The target was a carbohydrate-binding domain-containing protein from Odoribacteraceae.

Target sequence: MDTIDIVKFPPYASNETLQALSYHLDRECNRITLKEINWPDRYPYRPATYFRMAYNEQYIFLKFDVYENEFRATEIRDCGHVWEDSCVELFLQLQDGDGYYNIEINAIGTILCAYGTGRKTRSLMPTEISTTILRDSTIKFNNENQNEAFYQWSLIIKFPHSAFFKHNFTPTSGSTIKGNIHKCGNKLPHPHFVTWHPILTEKPDFHRPEFFGTFIFK

Starting nanobody, numbered sequentially along the chain: EVQLVESGGGLVQPGGSLTLSCAASGSISSFYAMAWYRQAPGKKRELVAGIFIVGTKAYMDSVKGRFTISRDNAKNSVYLQMNSLRAEDTAVYYCAANVKDGTLREEEFDYWGQGTLVTVSS

All structures and binding outcomes described here were computed, and none was measured.

In round 1, introducing F52S gave a severely compromised predicted affinity. F52, in the binder's CDR2, had rested against target I108 and I139, whereas the serine variant could not be placed reliably. A small polar group probably could not replace the ring's cover of these hydrophobic side chains. The starting design remained the parent sequence.

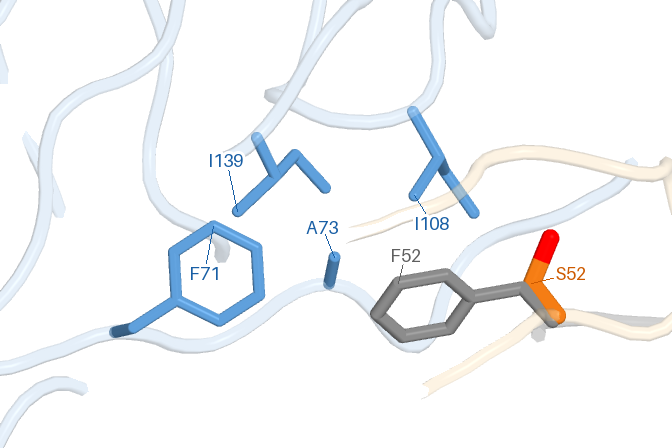
F52S laid onto the parent's pose near target F71, A73, I108 and I139, with the old side chain gray, the new one orange and target residues blue. Dashes in these pictures mark polar contacts in a single prediction; the text counts only contacts that most of the models share.

Round 2 assessed A58I, and the variant underperformed the parent sequence in the predictions. In CDR2, A58 lay against target I139 and F141. Isoleucine kept both contacts and reached target Y151, but binder V54 lost target I108 and binder T56 lost target S137. Branching close to the backbone may have disturbed the seating of the loop.

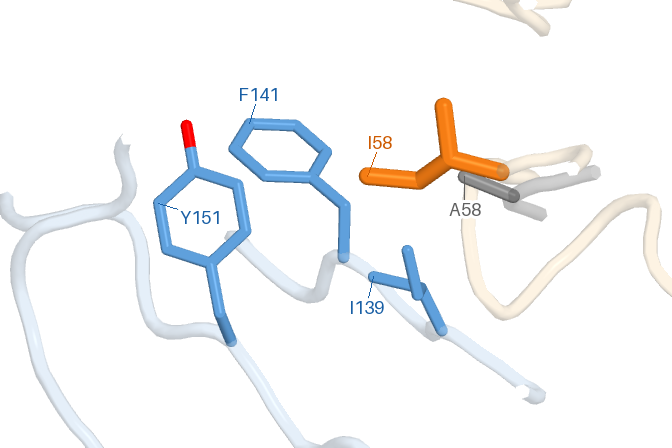
A58I beside target I139, F141 and Y151.

Round 3 looked at A58L+R105H, which greatly impaired predicted binding. In the parent, A58 met target I139 and F141, while R105 in CDR3 only grazed target E70 and Y151. The variant yielded no dependable complex. A poor fit of leucine was plausible, but the effects of the two edits could not be separated.

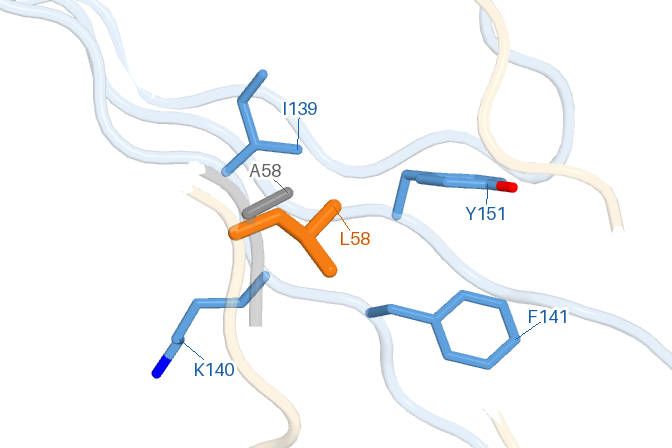
A58L beside target I139, K140, F141 and Y151.

In round 4, D101G within CDR3 favored predicted binding. The aspartate had leaned on target T74, and glycine only brushed A73 and T74. However, the neighboring binder residue G102 gained a backbone-to-backbone hydrogen bond with target A73, and framework D61 added packing against its salt-bridge partner, target K140. Removing the side chain may have let the loop bring its main chain into bonding position. D101G was carried forward.

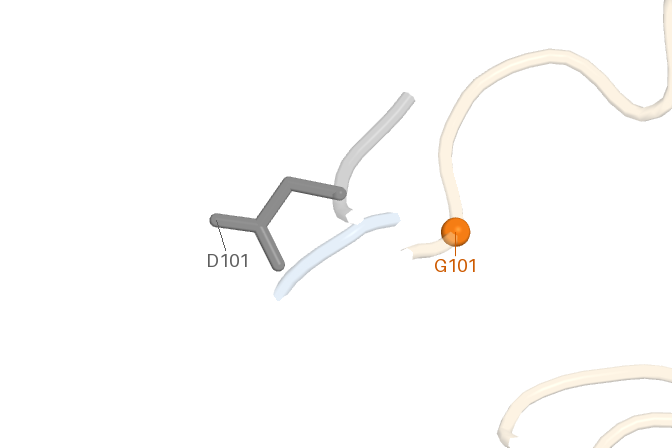
D101G, with the old binder laid onto the new pose and no target residue near enough to draw.

Once V54M was in the sequence, in round 5, predicted affinity was much lower. V54 in CDR2 had bridged target I76 and I108, and with methionine the binding arrangement became uncertain. Both side chains are hydrophobic, so the likely problem was shape, with a long, flexible chain replacing a compact one.

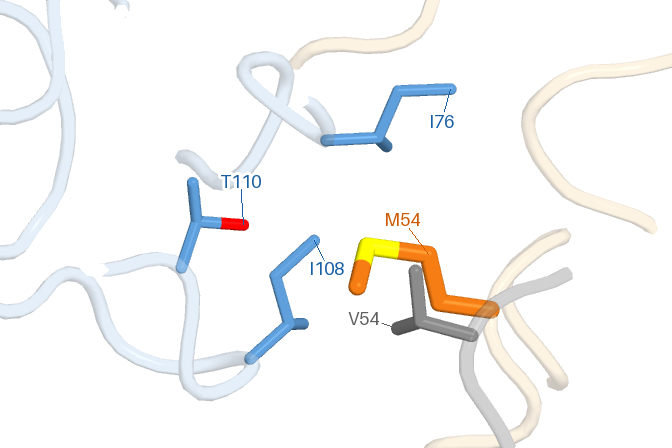
V54M beside target I76, I108 and T110.

If tested, the A58K variant of round 6 was expected to fall far behind the parent sequence. Alanine's contacts with target I139 and F141 gave way to a complex that could not be modelled with confidence. A lysine held against this nonpolar patch would probably have to shed water from its charged group with little in return.

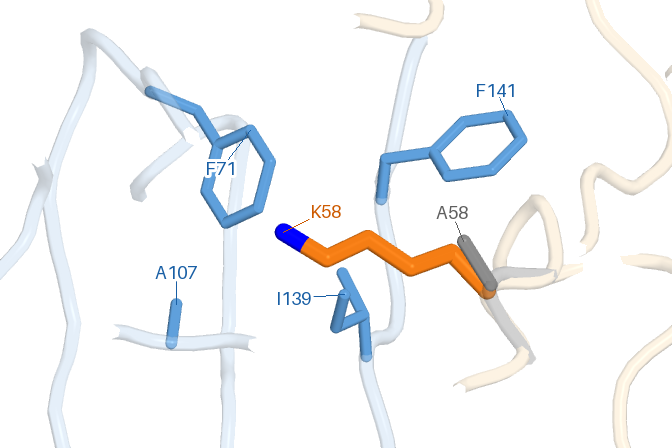
A58K laid onto the parent's pose near target F71, A107, I139 and F141.

Introduced in round 7, G102M sharply reduced the computed affinity. G102 in CDR3 had bonded through its backbone to target A73, and the methionine variant had no well-defined position on the target. The close approach of the two main chains may have left little room for a long side chain.

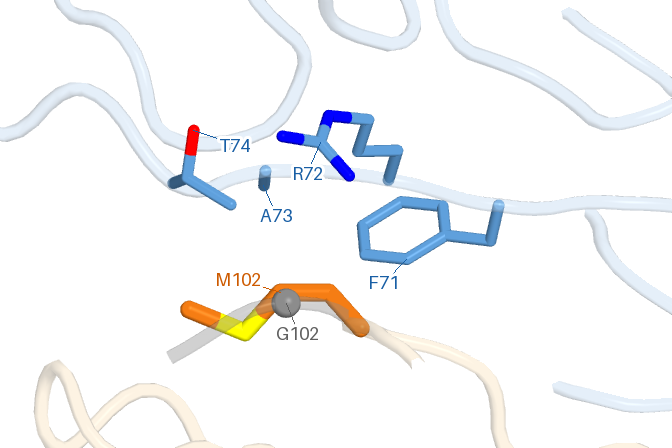
G102M beside target F71, R72, A73 and T74.

When I53L was assessed in round 8, the binder was predicted to do worse than the parent sequence. I53 in CDR2 sat against target I76, which leucine scarcely reached. Since the two residues are isomers, the loss suggested that the position of the branch mattered for filling this contact.

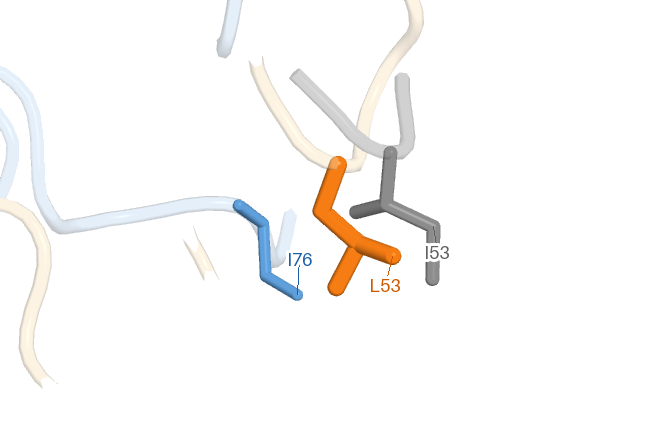
I53L beside target I76.

Round 9 looked at Y32H, which improved predicted binding. In CDR1, tyrosine had hydrogen-bonded to the backbone of target A73 and packed against T74 and I76. Histidine kept that packing and bonded to the backbone of T74 instead. Its shorter reach may have placed a polar group more comfortably along this target loop. Y32H joined D101G in the parent sequence.

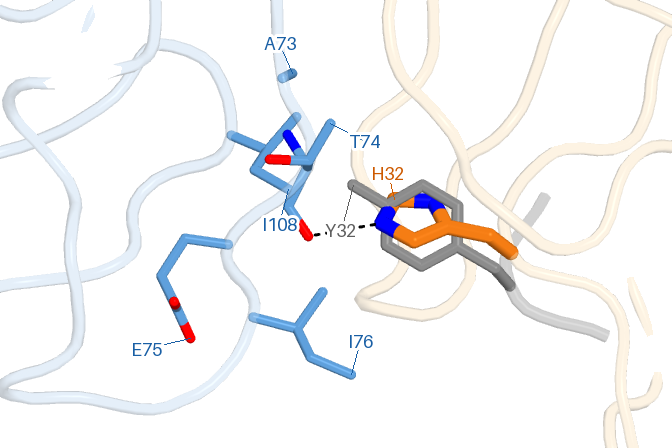
Y32H beside target A73, T74, E75, I76 and I108.

In round 10, G102S within CDR3 disfavored modelled binding. Serine preserved the backbone hydrogen bond to target A73 and added contact with R72, but binder H32 lost its packing against target I76. Even a small side chain seemed to disturb the local fit, though at a lower cost than methionine. Glycine, which adopts backbone angles that are difficult for other residues, was retained.

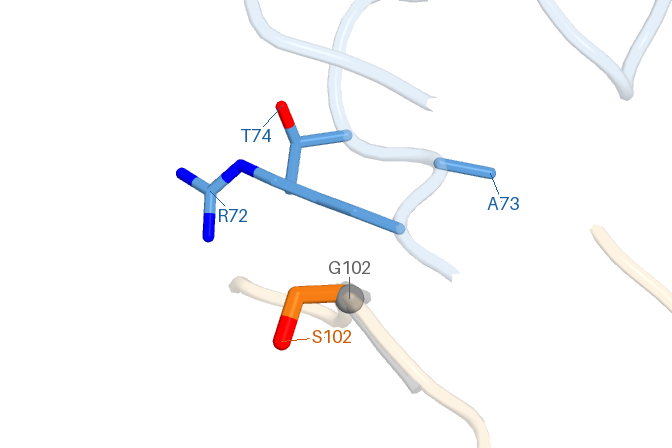
G102S beside target R72, A73 and T74.

With T56V in place in round 11, predicted affinity was essentially unchanged. T56 in CDR2 hydrogen-bonded to the backbone of target I108 and lay against I108, S137 and I139. Valine, similar in shape but without a hydroxyl, gave up the bond and kept the packing. Shape therefore appeared to matter more here than hydrogen bonding. The parent sequence kept threonine.

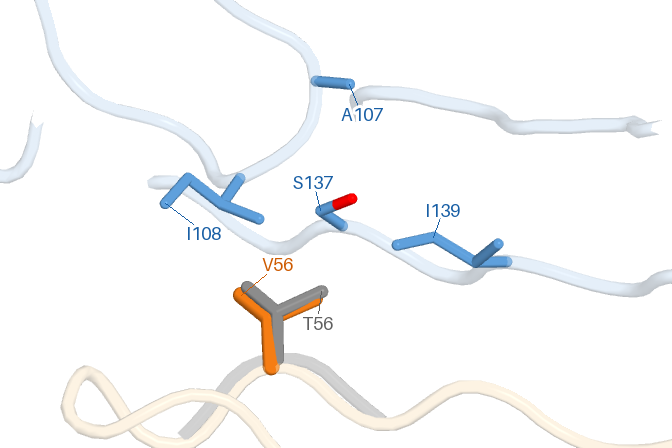
T56V beside target A107, I108, S137 and I139.

The G102W variant of round 12 was expected to trail the parent sequence by a wide margin. Where glycine had bonded to the main chain of target A73, tryptophan gave no trustworthy binding geometry. Together with serine and methionine, it suggested a tight space in which a small side chain was costly and a large one much more so.

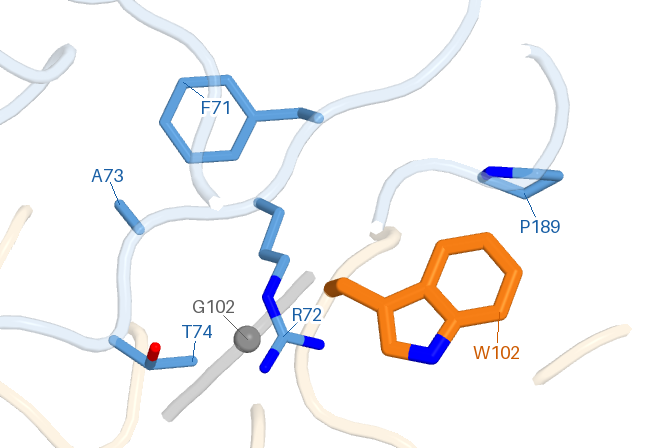
G102W beside target F71, R72, A73, T74 and P189.

Introduced together in round 13, N98A+R105K improved the predicted affinity. Both positions lie in CDR3. Neither asparagine nor alanine at 98 made a lasting target contact, and lysine at 105 gave up arginine's faint touch on target Y151. Elsewhere, binder H32 gained a hydrogen bond to the backbone of target A73 and lost its packing against I76. These contacts did not clearly explain the gain. An indirect effect on loop shape was possible, but neither edit could be credited alone. Both were carried forward.

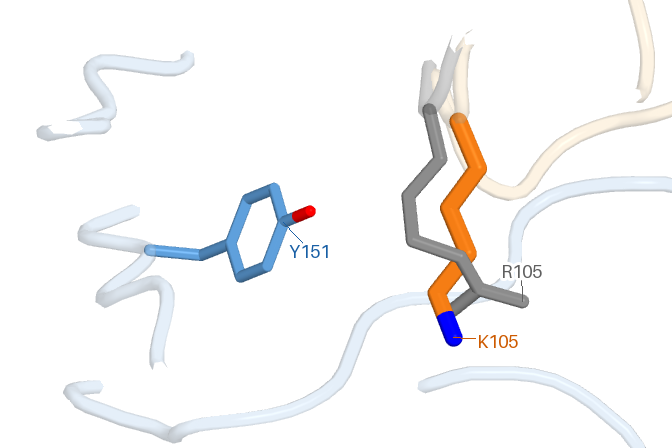
R105K beside target Y151.

Once F52V was made in round 14, computed affinity was far lower. The parent's F52 by then touched target F71 as well as I108 and I139, while the valine variant found no convincing placement. Read alongside F52S, this suggested that hydrophobic character alone was insufficient and that the ring's breadth was needed to span the patch.

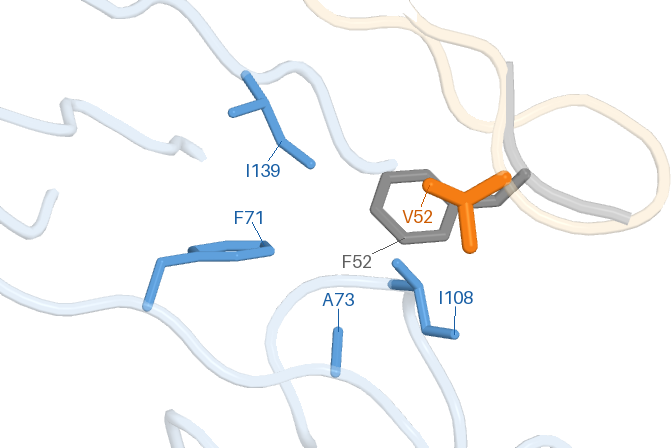
F52V laid onto the parent's pose near target F71, A73, I108 and I139.

Round 15 assessed A58F, and the binder was predicted to perform much like the parent sequence. Phenylalanine kept alanine's contacts with target I139 and F141. Binder L104 gained packing against target Y151, while binder D61 lost its packing against target K140. Size alone thus could not explain the earlier losses at 58, and a flat ring may have fitted where branched or charged chains did not. Alanine stayed in the parent.

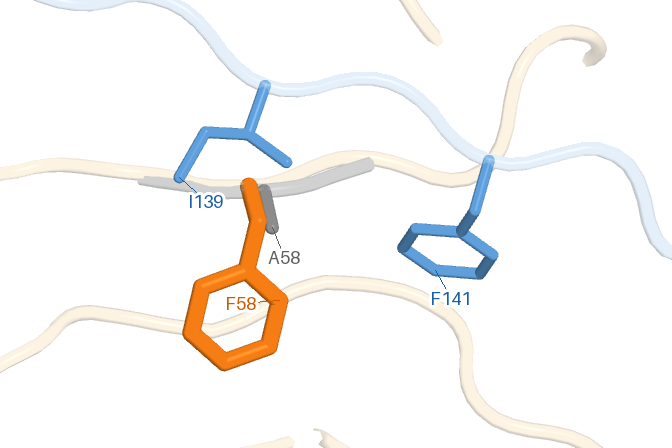
A58F beside target I139 and F141.

In round 16, A58Y within CDR2 strongly disfavored predicted binding. The binder shifted on the target, and tyrosine held no consistent contact in place of alanine's with I139 and F141. Binder F52 lost target F71, and binder K57 lost its backbone hydrogen bond with target I139. Since phenylalanine had been tolerated, the added hydroxyl was the likely cause, perhaps lacking room or a bonding partner in the original pose.

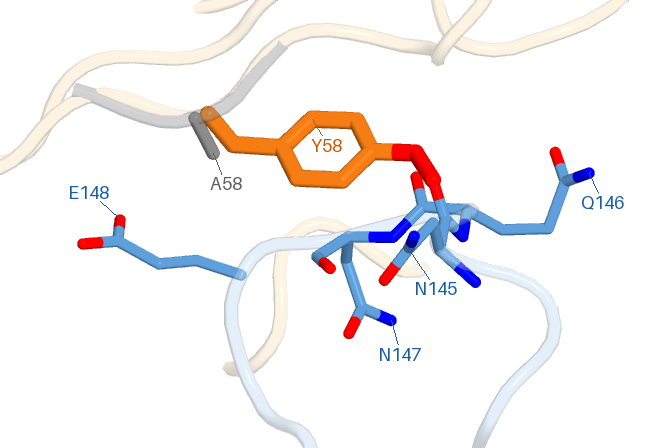
A58Y, with the old binder laid onto the new pose, near target N145, Q146, N147 and E148.

With T103Q in the sequence in round 17, predicted affinity stayed about the same. T103 in CDR3 only skimmed target F71 and Y151, and glutamine added an equally light touch on R72. Neither side chain seemed engaged enough to matter much, and the edit was not kept.

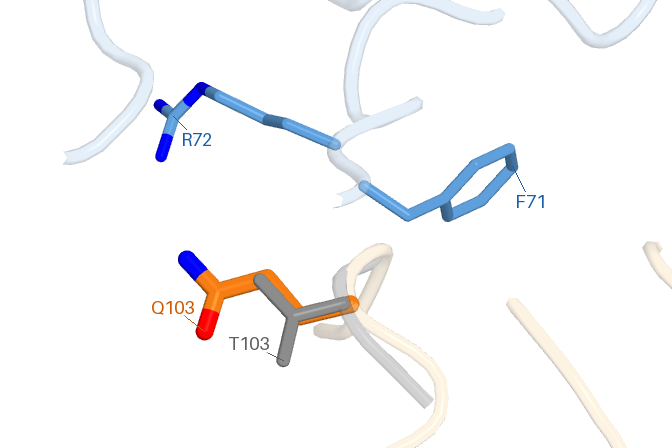
T103Q beside target F71 and R72.

The best design overall carried Y32H+N98A+D101G+R105K. It was predicted to bind far better than the starting nanobody, and its interface was modelled with confidence.

Final sequence: EVQLVESGGGLVQPGGSLTLSCAASGSISSFHAMAWYRQAPGKKRELVAGIFIVGTKAYMDSVKGRFTISRDNAKNSVYLQMNSLRAEDTAVYYCAAAVKGGTLKEEEFDYWGQGTLVTVSS

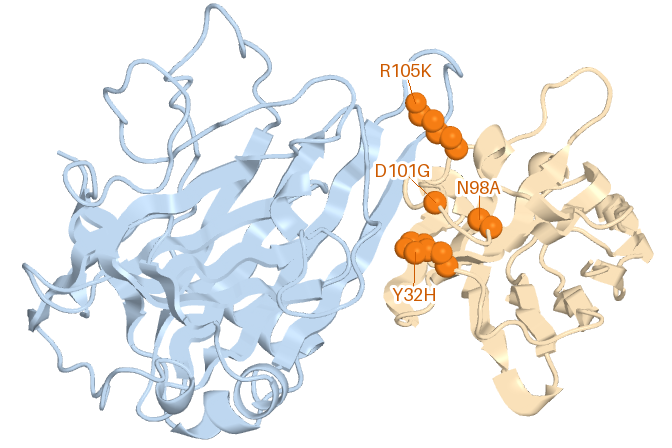
The whole final complex, with the target pale blue, the binder pale orange and side chains that differ from the start as orange spheres.

The predictions favored a binder whose CDR2 closely matched the target's hydrophobic surface. That meant a broad aromatic ring at 52 against target F71, I108 and I139, with compact, branched I53 and V54 against target I76. Position 56 accepted threonine or valine, and position 58 accepted alanine or phenylalanine. The backbones of binder K57 and Y59 paired with the target strand bearing I139 and F141. In the framework, L47 and M60 covered target F141, K64 lay against target K140, and D61 formed a salt bridge with that lysine, although none of these supporting positions was varied.

Along the target loop around A73 and T74, the predictions favored hydrogen bonds to the main chain, made by histidine at binder position 32 and glycine at 102, with another glycine at 101. A98 and K105 were favored as a pair. The changes to avoid were smaller residues at 52, leucine at 53, methionine at 54, branched aliphatic chains, lysine or tyrosine at 58, and added side chains at 102.